# Side-chain changes in a nanobody against UPF0102 protein CMH31_01340

The site on the bacterial UPF0102 protein CMH31_01340 poses a problem of mixed chemistry. Its largely helical surface sets aliphatic and aromatic side chains among amides, hydroxyls and a carboxylate, so a binder has to cover nonpolar patches while accommodating the polar groups beside them. All structures and binding effects described here are computed predictions, not experimental findings.

Target sequence: MVKTHKQKTYDRGIWAEKYAAGYLVAKGYKILEERYKTQYGEIDLIIQKGNVIAFVEVKSRRSIDEALESITPKMRTRIGNAAQYYLSQNEEAIYCDLRFDVIAIKPPLFLAHLDNAWCLDA

Starting nanobody sequence: QVQLQESGGGLVEAGGSLRLSCLGSGLTSSLIAMGWFRQAPGKEREFVASIFWLIDTINYADSVKGRFTISRDNAKNTVYLQMSSLKPEDTAVYYCAGLFSTFKTVWGQGTQVTVSS

Computed backbone of the complex, before any changes:
Amino acid sequence: MVKTHKQKTYDRGIWAEKYAAGYLVAKGYKILEERYKTQYGEIDLIIQKGNVIAFVEVKSRRSIDEALESITPKMRTRIGNAAQYYLSQNEEAIYCDLRFDVIAIKPPLFLAHLDNAWCLDA
Amino acid sequence: QVQLQESGGGLVEAGGSLRLSCLGSGLTSSLIAMGWFRQAPGKEREFVASIFWLIDTINYADSVKGRFTISRDNAKNTVYLQMSSLKPEDTAVYYCAGLFSTFKTVWGQGTQVTVSS
């Protein structure tokens, strides 16, 4: 079975997200959602550890700085709206500490995780 | 400093109605959502209703659907919970919560609602 170029790129994106999810589980996080899609936007991973829920964007980059640069203000707004929708559907989450995180990942050699990477009103 | 103040609680007979108010003061322009939660003696605090105005979403707990209505008055920085067809199991301290754009939550002090049979 020969996959198209677009299908191979899509498969590699899912692979990176699955690799990041495995890393997070190894660090003690629970994965609440993967590829959380709403009419307002999409979040790559929603994770929890203790009283913290994080909305995570996963980028195939070799540094946190490159990953942050690739997350435009428009993307931050859409991710923020999807996070608000998650909260409206999972109301107990407001008891938690909430944050936006970034993972920069370039398998096999590089993974970096920045918690609290941005705020909604910035 | 942002503060939330609930009012409108009290004692009411089963089948009656109450309207709770939550007044925000301070930098309320940073609030992106507000909601009501309640805690009965010996129980965990539970969700009642929420309103997220940036995404135009209102939600209710199943136990209050059709009986309670949440609404917002932008001109007065106030959110209301209209409670109708009250039952003894609605007896609780009702808390207002506000979600800020920084994803921080502010809680009010709570108001007691007691429904007698």

Residues are numbered sequentially along each chain, without an antibody scheme. Initially, the binder's CDR2 lies against target Y40 and the helix around Q84, F103 of CDR3 sits among mostly hydrophobic target residues, and the framework meets target E91, I94 and Y95. Each step changes the template, meaning the best design so far.

## Step 1: F52L

With F52L, the binder is predicted to bind far worse. The CDR2 phenylalanine rests against target Q84, L87 and S88, whereas the leucine variant finds no reliable binding position. Leucine is also hydrophobic, so the ring's breadth or flatness probably matters.

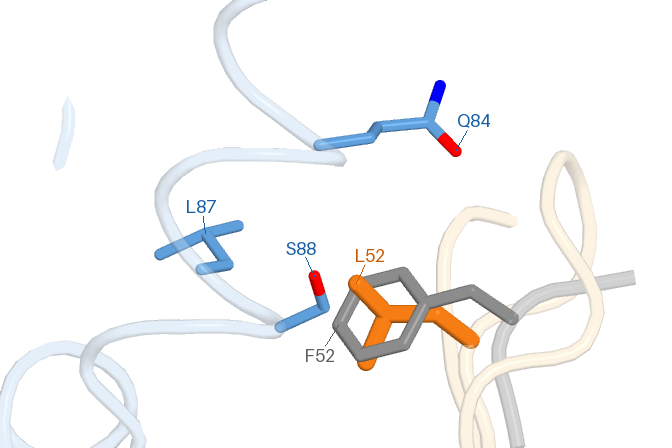
Binder change F52L near target Q84, L87 and S88, with the old side chain gray, the new one orange and target residues blue. Throughout, dashed lines are the polar contacts of just the one model drawn; the description keeps to bonds found in a majority of the models.

## Step 2: N59K

The predicted affinity conferred by N59K exceeds the template's. The CDR2 asparagine hydrogen-bonds to target Q89 and the S88 backbone; lysine instead forms a salt bridge with target E91. Charge pairing plausibly outweighs these bonds and another lost between binder T105 and the target I94 backbone. K59 is carried forward.

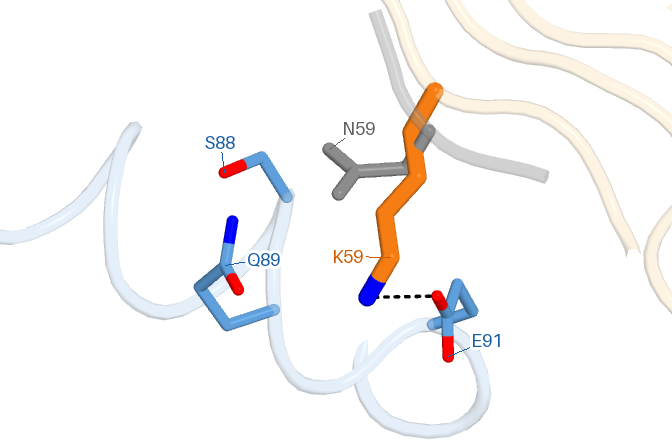
N59K with target S88, Q89 and E91.

## Step 3: D56G and K59N

D56G with K59N gives a large predicted regression. Asparagine regains the target S88 backbone bond but gives up the E91 salt bridge, and binder F103 loses target Q84. Position 56 in CDR2 has no steady contact with either residue in place. Undoing the previous gain probably contributes, and glycine may also loosen the loop.

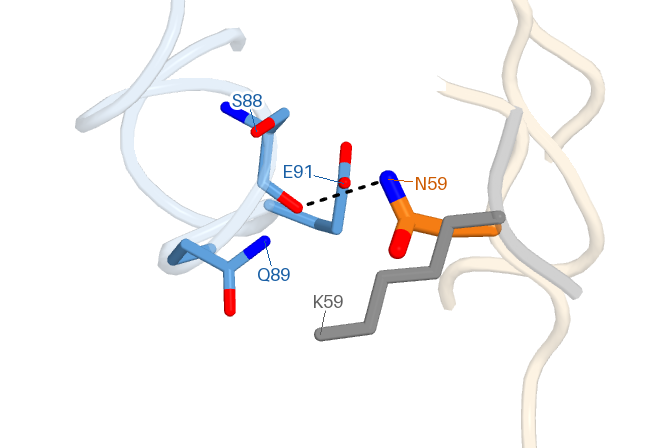
K59N with target S88, Q89 and E91.

## Step 4: I32T

The predicted effect of I32T on binding is essentially null. In CDR1, nonpolar contact with target Q84 becomes a hydrogen bond to it, while binder K59 loses its salt bridge. The gain and losses may offset each other. The template keeps I32.

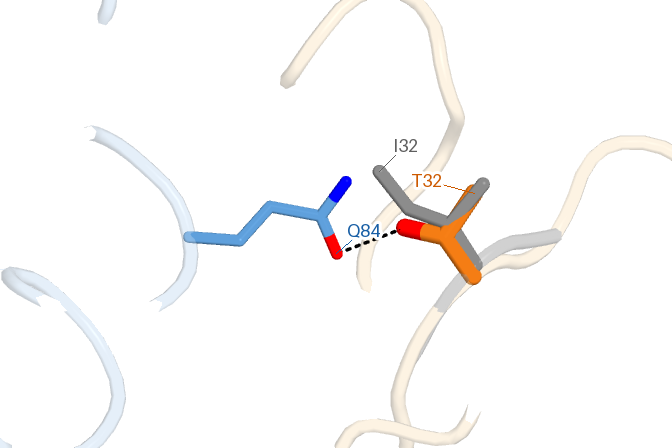
I32T with target Q84.

## Step 5: S29F

The next change is S29F, and predicted binding declines. Neither side chain at this CDR1 position steadily touches the target. Elsewhere, binder F103 loses target Q84, while binder S101 gains a backbone hydrogen bond with target L120. These mixed shifts do not clearly explain the decline.

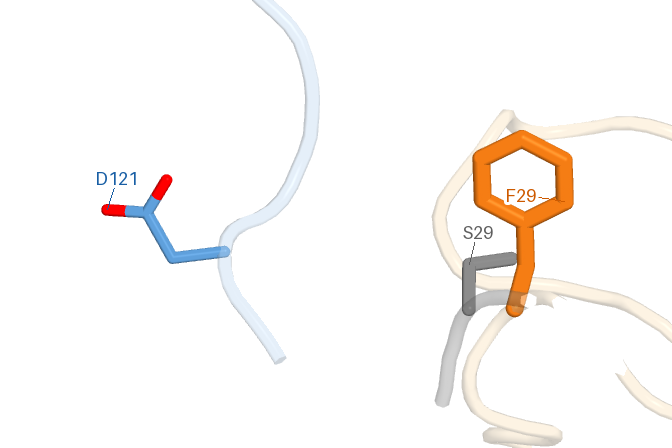
S29F with target D121.

## Step 6: L99N

As for L99N, the binder ends up binding far worse in the model. The CDR3 leucine lies against target L87 and I94, and the asparagine variant cannot be placed with confidence. An amide presumably suits these aliphatic neighbors poorly, since they offer no side-chain hydrogen bonds.

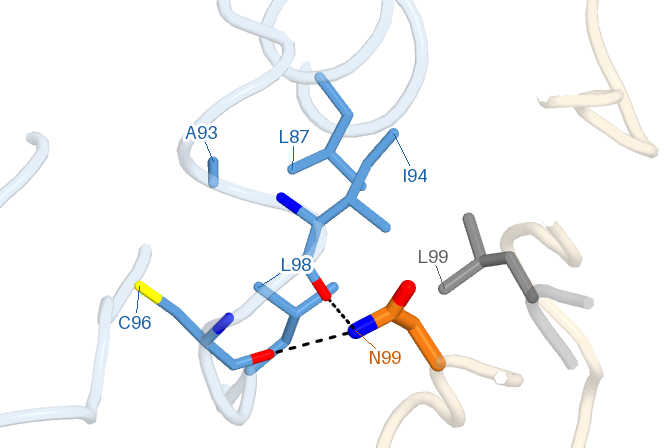
L99N with target L87, A93, I94, C96 and L98.

## Step 7: F52Y

F52Y confers a predicted affinity above the template's. Tyrosine keeps phenylalanine's contacts with target Q84, L87 and S88. Its hydroxyl may suit the partly polar surroundings, although no new hydrogen bond accounts for the gain. Y52 joins K59 in the template.

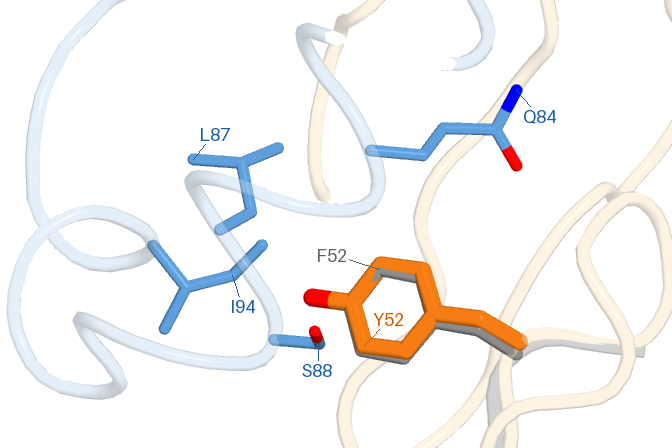
F52Y with target Q84, L87, S88 and I94.

## Step 8: Y52S and I55H

Y52S with I55H is a large predicted regression. The pair removes the ring over target Q84, L87 and S88 and replaces a CDR2 isoleucine that contacts target Y40, N81, Q84 and Y85. No dependable complex emerges. Both changes sacrifice nonpolar surface, and their effects are not separated here.

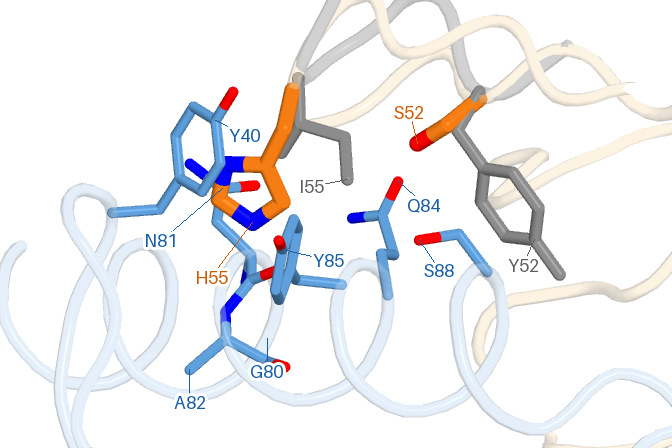
I55H and Y52S laid onto the earlier design's pose, with target Y40, G80, N81, A82, Q84, Y85 and S88.

## Step 9: L54F and I55W

The computed effect of L54F with I55W is strongly unfavorable. In the template, binder L54 touches target Q84, and binder I55 nestles beside it while making a backbone hydrogen bond to target Y40. The variant has no trustworthy placement. The larger rings may crowd CDR2 against the helix, though either change could be responsible.

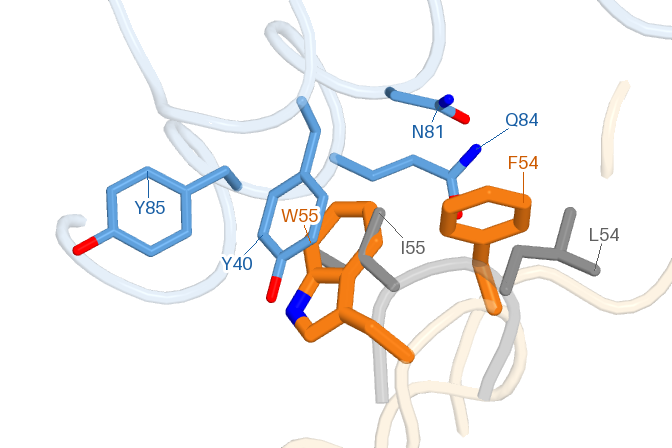
I55W and L54F with target Y40, N81, Q84 and Y85.

## Step 10: L99Y and F103L

L99Y and F103L are made together, and predicted binding declines sharply. Binder F103 is surrounded by target F55, G80, A83, Q84, L87, L98, F100 and L120, while binder L99 meets target I94. The variant's position is unresolved. Leucine may underfill the pocket, or tyrosine may be too bulky at 99.

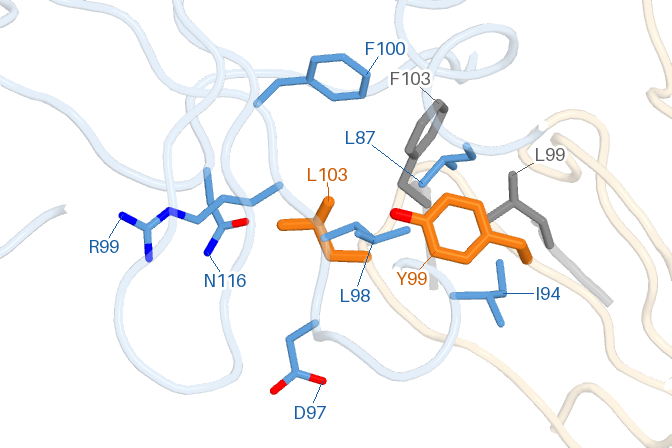
F103L and L99Y laid onto the earlier design's pose, with target L87, I94, D97, L98, R99, F100 and N116.

## Step 11: T57V and S101K

With T57V and S101K, the binder is expected to bind better. In CDR2, threonine only grazes the target, whereas the similarly shaped valine sits against target Y40 and Y85. In CDR3, lysine forfeits serine's hydrogen bonds to target L120 and D121 and merely brushes L120. Binder L99 gains target L87. Nonpolar contact with the tyrosines is a plausible source of the gain, but neither change is tested alone. Both enter the template.

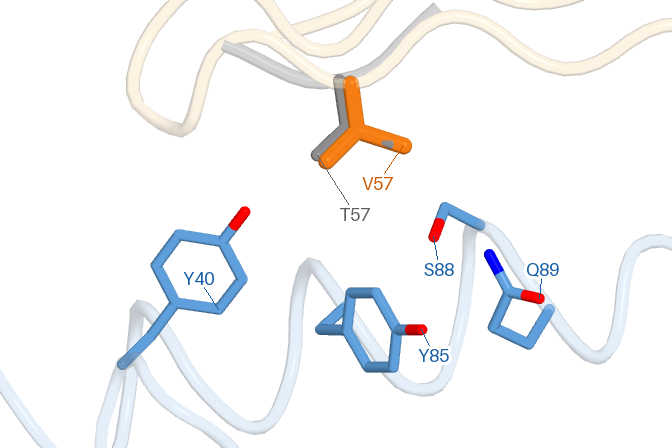
T57V with target Y40, Y85, S88 and Q89.

## Step 12: Y52M and F103Y

The predicted affinity conferred by Y52M with F103Y trails the template's by far, and the binding position becomes uncertain. Methionine removes the ring over target Q84, L87 and S88, while tyrosine adds a hydroxyl to the ring that occupies the largely nonpolar pocket. Either could be costly.

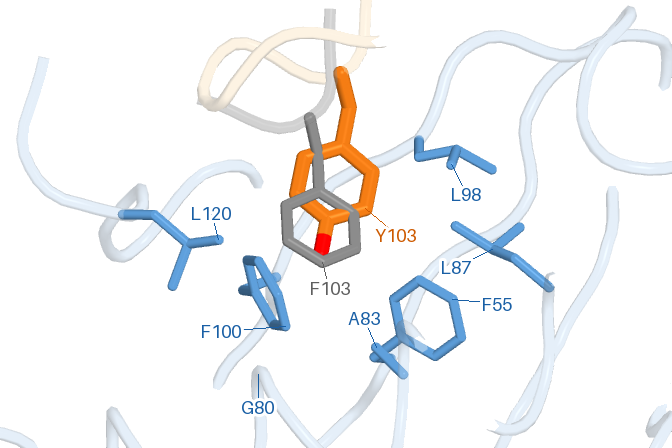
F103Y with target F55, G80, A83, L87, L98, F100 and L120.

## Step 13: F100G and K104R

F100G with K104R brings no appreciable predicted change. Neither CDR3 position holds a steady target contact before or after, which probably explains why even losing a ring is tolerated. Binder T105 regains its bond to the target I94 backbone, and binder L99 loses target L87. The template is retained.

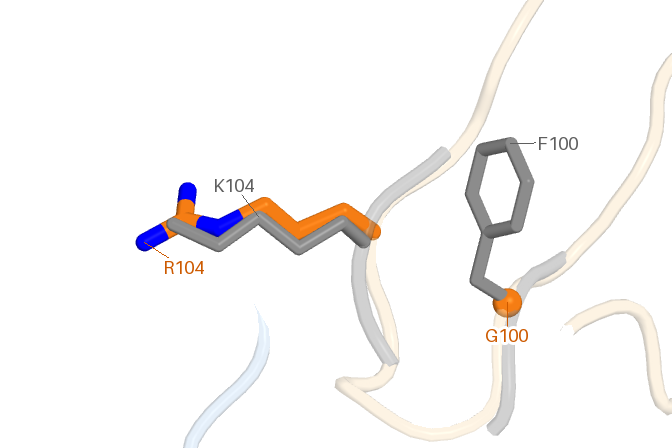
F100G and K104R, with no target residue close enough to draw.

## Step 14: K104R

The modelled effect of K104R alone is about null. The binder keeps its positive charge here, and neither side chain engages the target consistently. Together with step 13, this suggests that F100G is also near neutral. K104 stays.

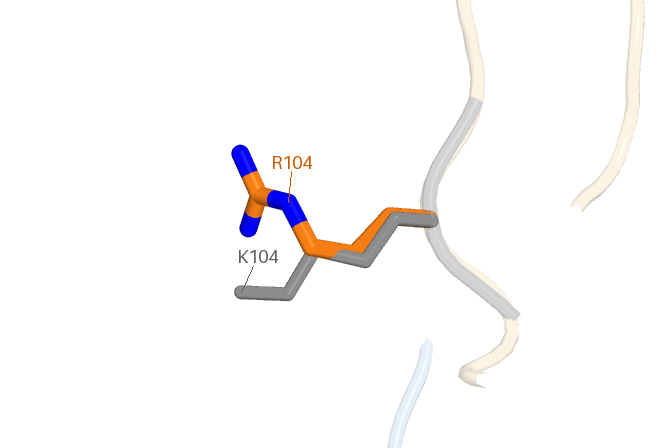
K104R, with no target residue close enough to draw.

## Step 15: L99W and T105Y

The binder receives L99W and T105Y, and the predicted outcome is a steep decline. Tryptophan keeps target L87 and I94 and reaches L98, but tyrosine only skims target I94, which threonine contacts firmly. Binder F37 and R45 lose target Y95, and binder F103 loses target F55. The combined bulk may displace neighboring parts of the interface.

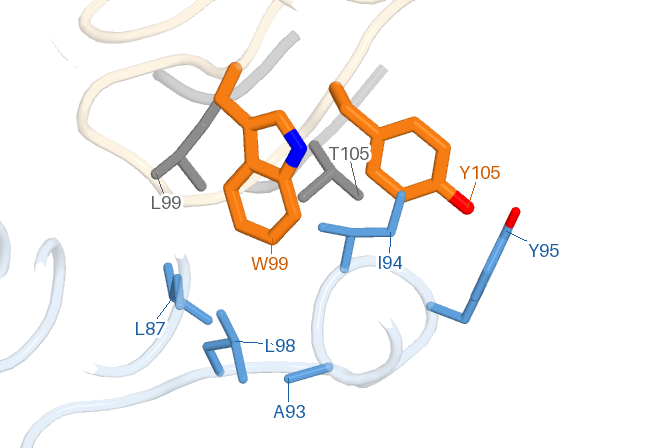
L99W and T105Y with target L87, A93, I94, Y95 and L98.

## Step 16: T102S

As for T102S, the binder is predicted to bind about as well as before. This CDR3 residue trades a marginal contact with target C119 for one with D121, so its methyl group appears to contribute little. T102 remains.

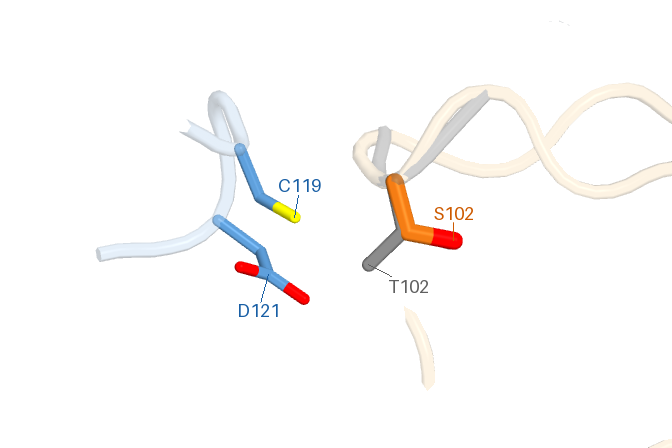
T102S with target C119 and D121.

## Step 17: Y52S

The predicted affinity with Y52S alone falls far below the template's. Without the ring against target Q84, L87 and S88, no credible complex is obtained. A hydroxyl apparently cannot replace the aromatic surface, and this change could by itself account for step 8.

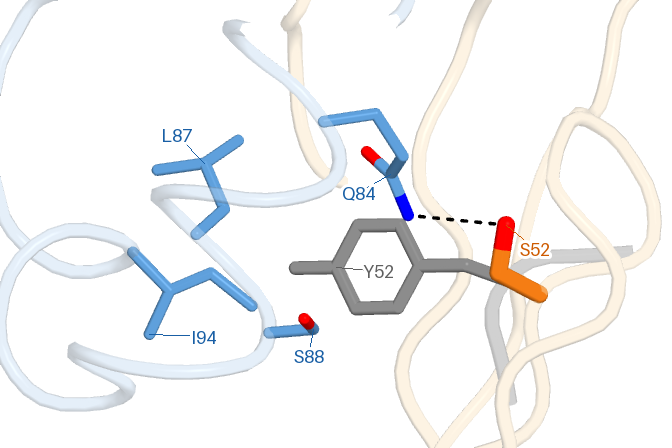
Y52S with target Q84, L87, S88 and I94.

## Step 18: L99I

L99I shows little predicted difference from the template. Isoleucine loses target L87 and scarcely meets I94, and the binder's F37 and R45 contacts with target Y95 and its backbone bond to Y40 disappear. New contacts may compensate, including a salt bridge from binder K104 to target D97. L99 is kept.

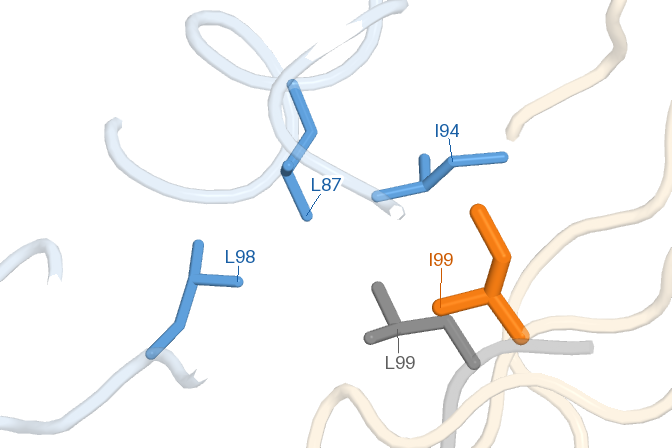
L99I with target L87, I94 and L98.

## Step 19: L54N and T102S

The predicted effect of L54N with T102S is close to null. Binder position 54 only brushes target Q84 as leucine or asparagine, and position 102 again shifts from target C119 toward D121. Both seem peripheral enough to tolerate these swaps, and neither change is adopted.

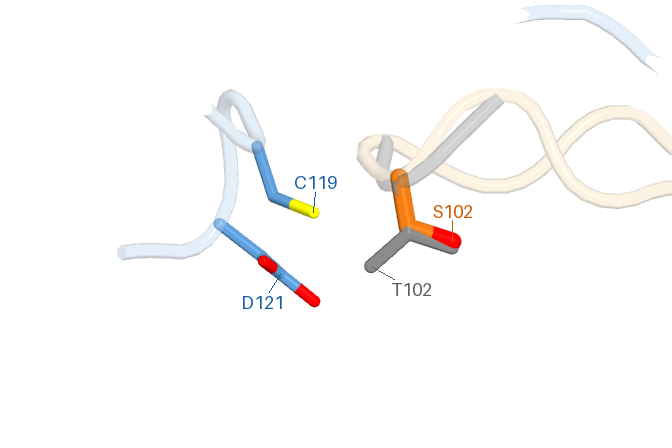
T102S with target C119 and D121.

## The best design

The best design is the template from step 11, carrying F52Y, T57V, N59K and S101K. It is predicted to bind far better than the starting nanobody, and its interface is modelled with confidence.

Final sequence: QVQLQESGGGLVEAGGSLRLSCLGSGLTSSLIAMGWFRQAPGKEREFVASIYWLIDVIKYADSVKGRFTISRDNAKNTVYLQMSSLKPEDTAVYYCAGLFKTFKTVWGQGTQVTVSS

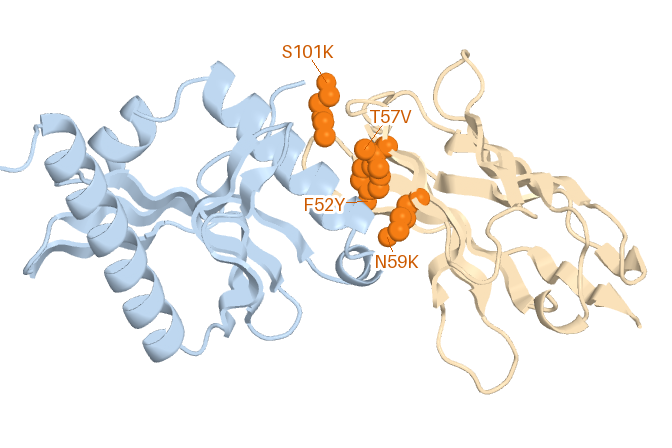
The final complex, with the target pale blue, the binder pale orange and side chains that differ from the start as orange spheres.

## What the target wants from a binder

The predictions favor an aromatic ring at binder position 52 over target Q84, L87 and S88, with tyrosine ahead of phenylalanine. They favor a medium-sized aliphatic residue at 99, beside target L87 and I94, and lysine over asparagine at 59, within reach of target E91.

Binder F103 fills the hydrophobic pocket, and binder I55 and V57 cover target Y40 and Y85. These side chains appear well suited, although each is changed only in pairs. Framework residues F37, R45, F47 and W107 complete the interface along target E91, I94 and Y95.

The models disfavor leucine or serine at binder position 52, asparagine at 99, phenylalanine at 29, and paired bulky rings at 54 and 55 or at 99 and 105. Binder positions 100, 102 and 104 tolerate the changes tried but offer no predicted gain.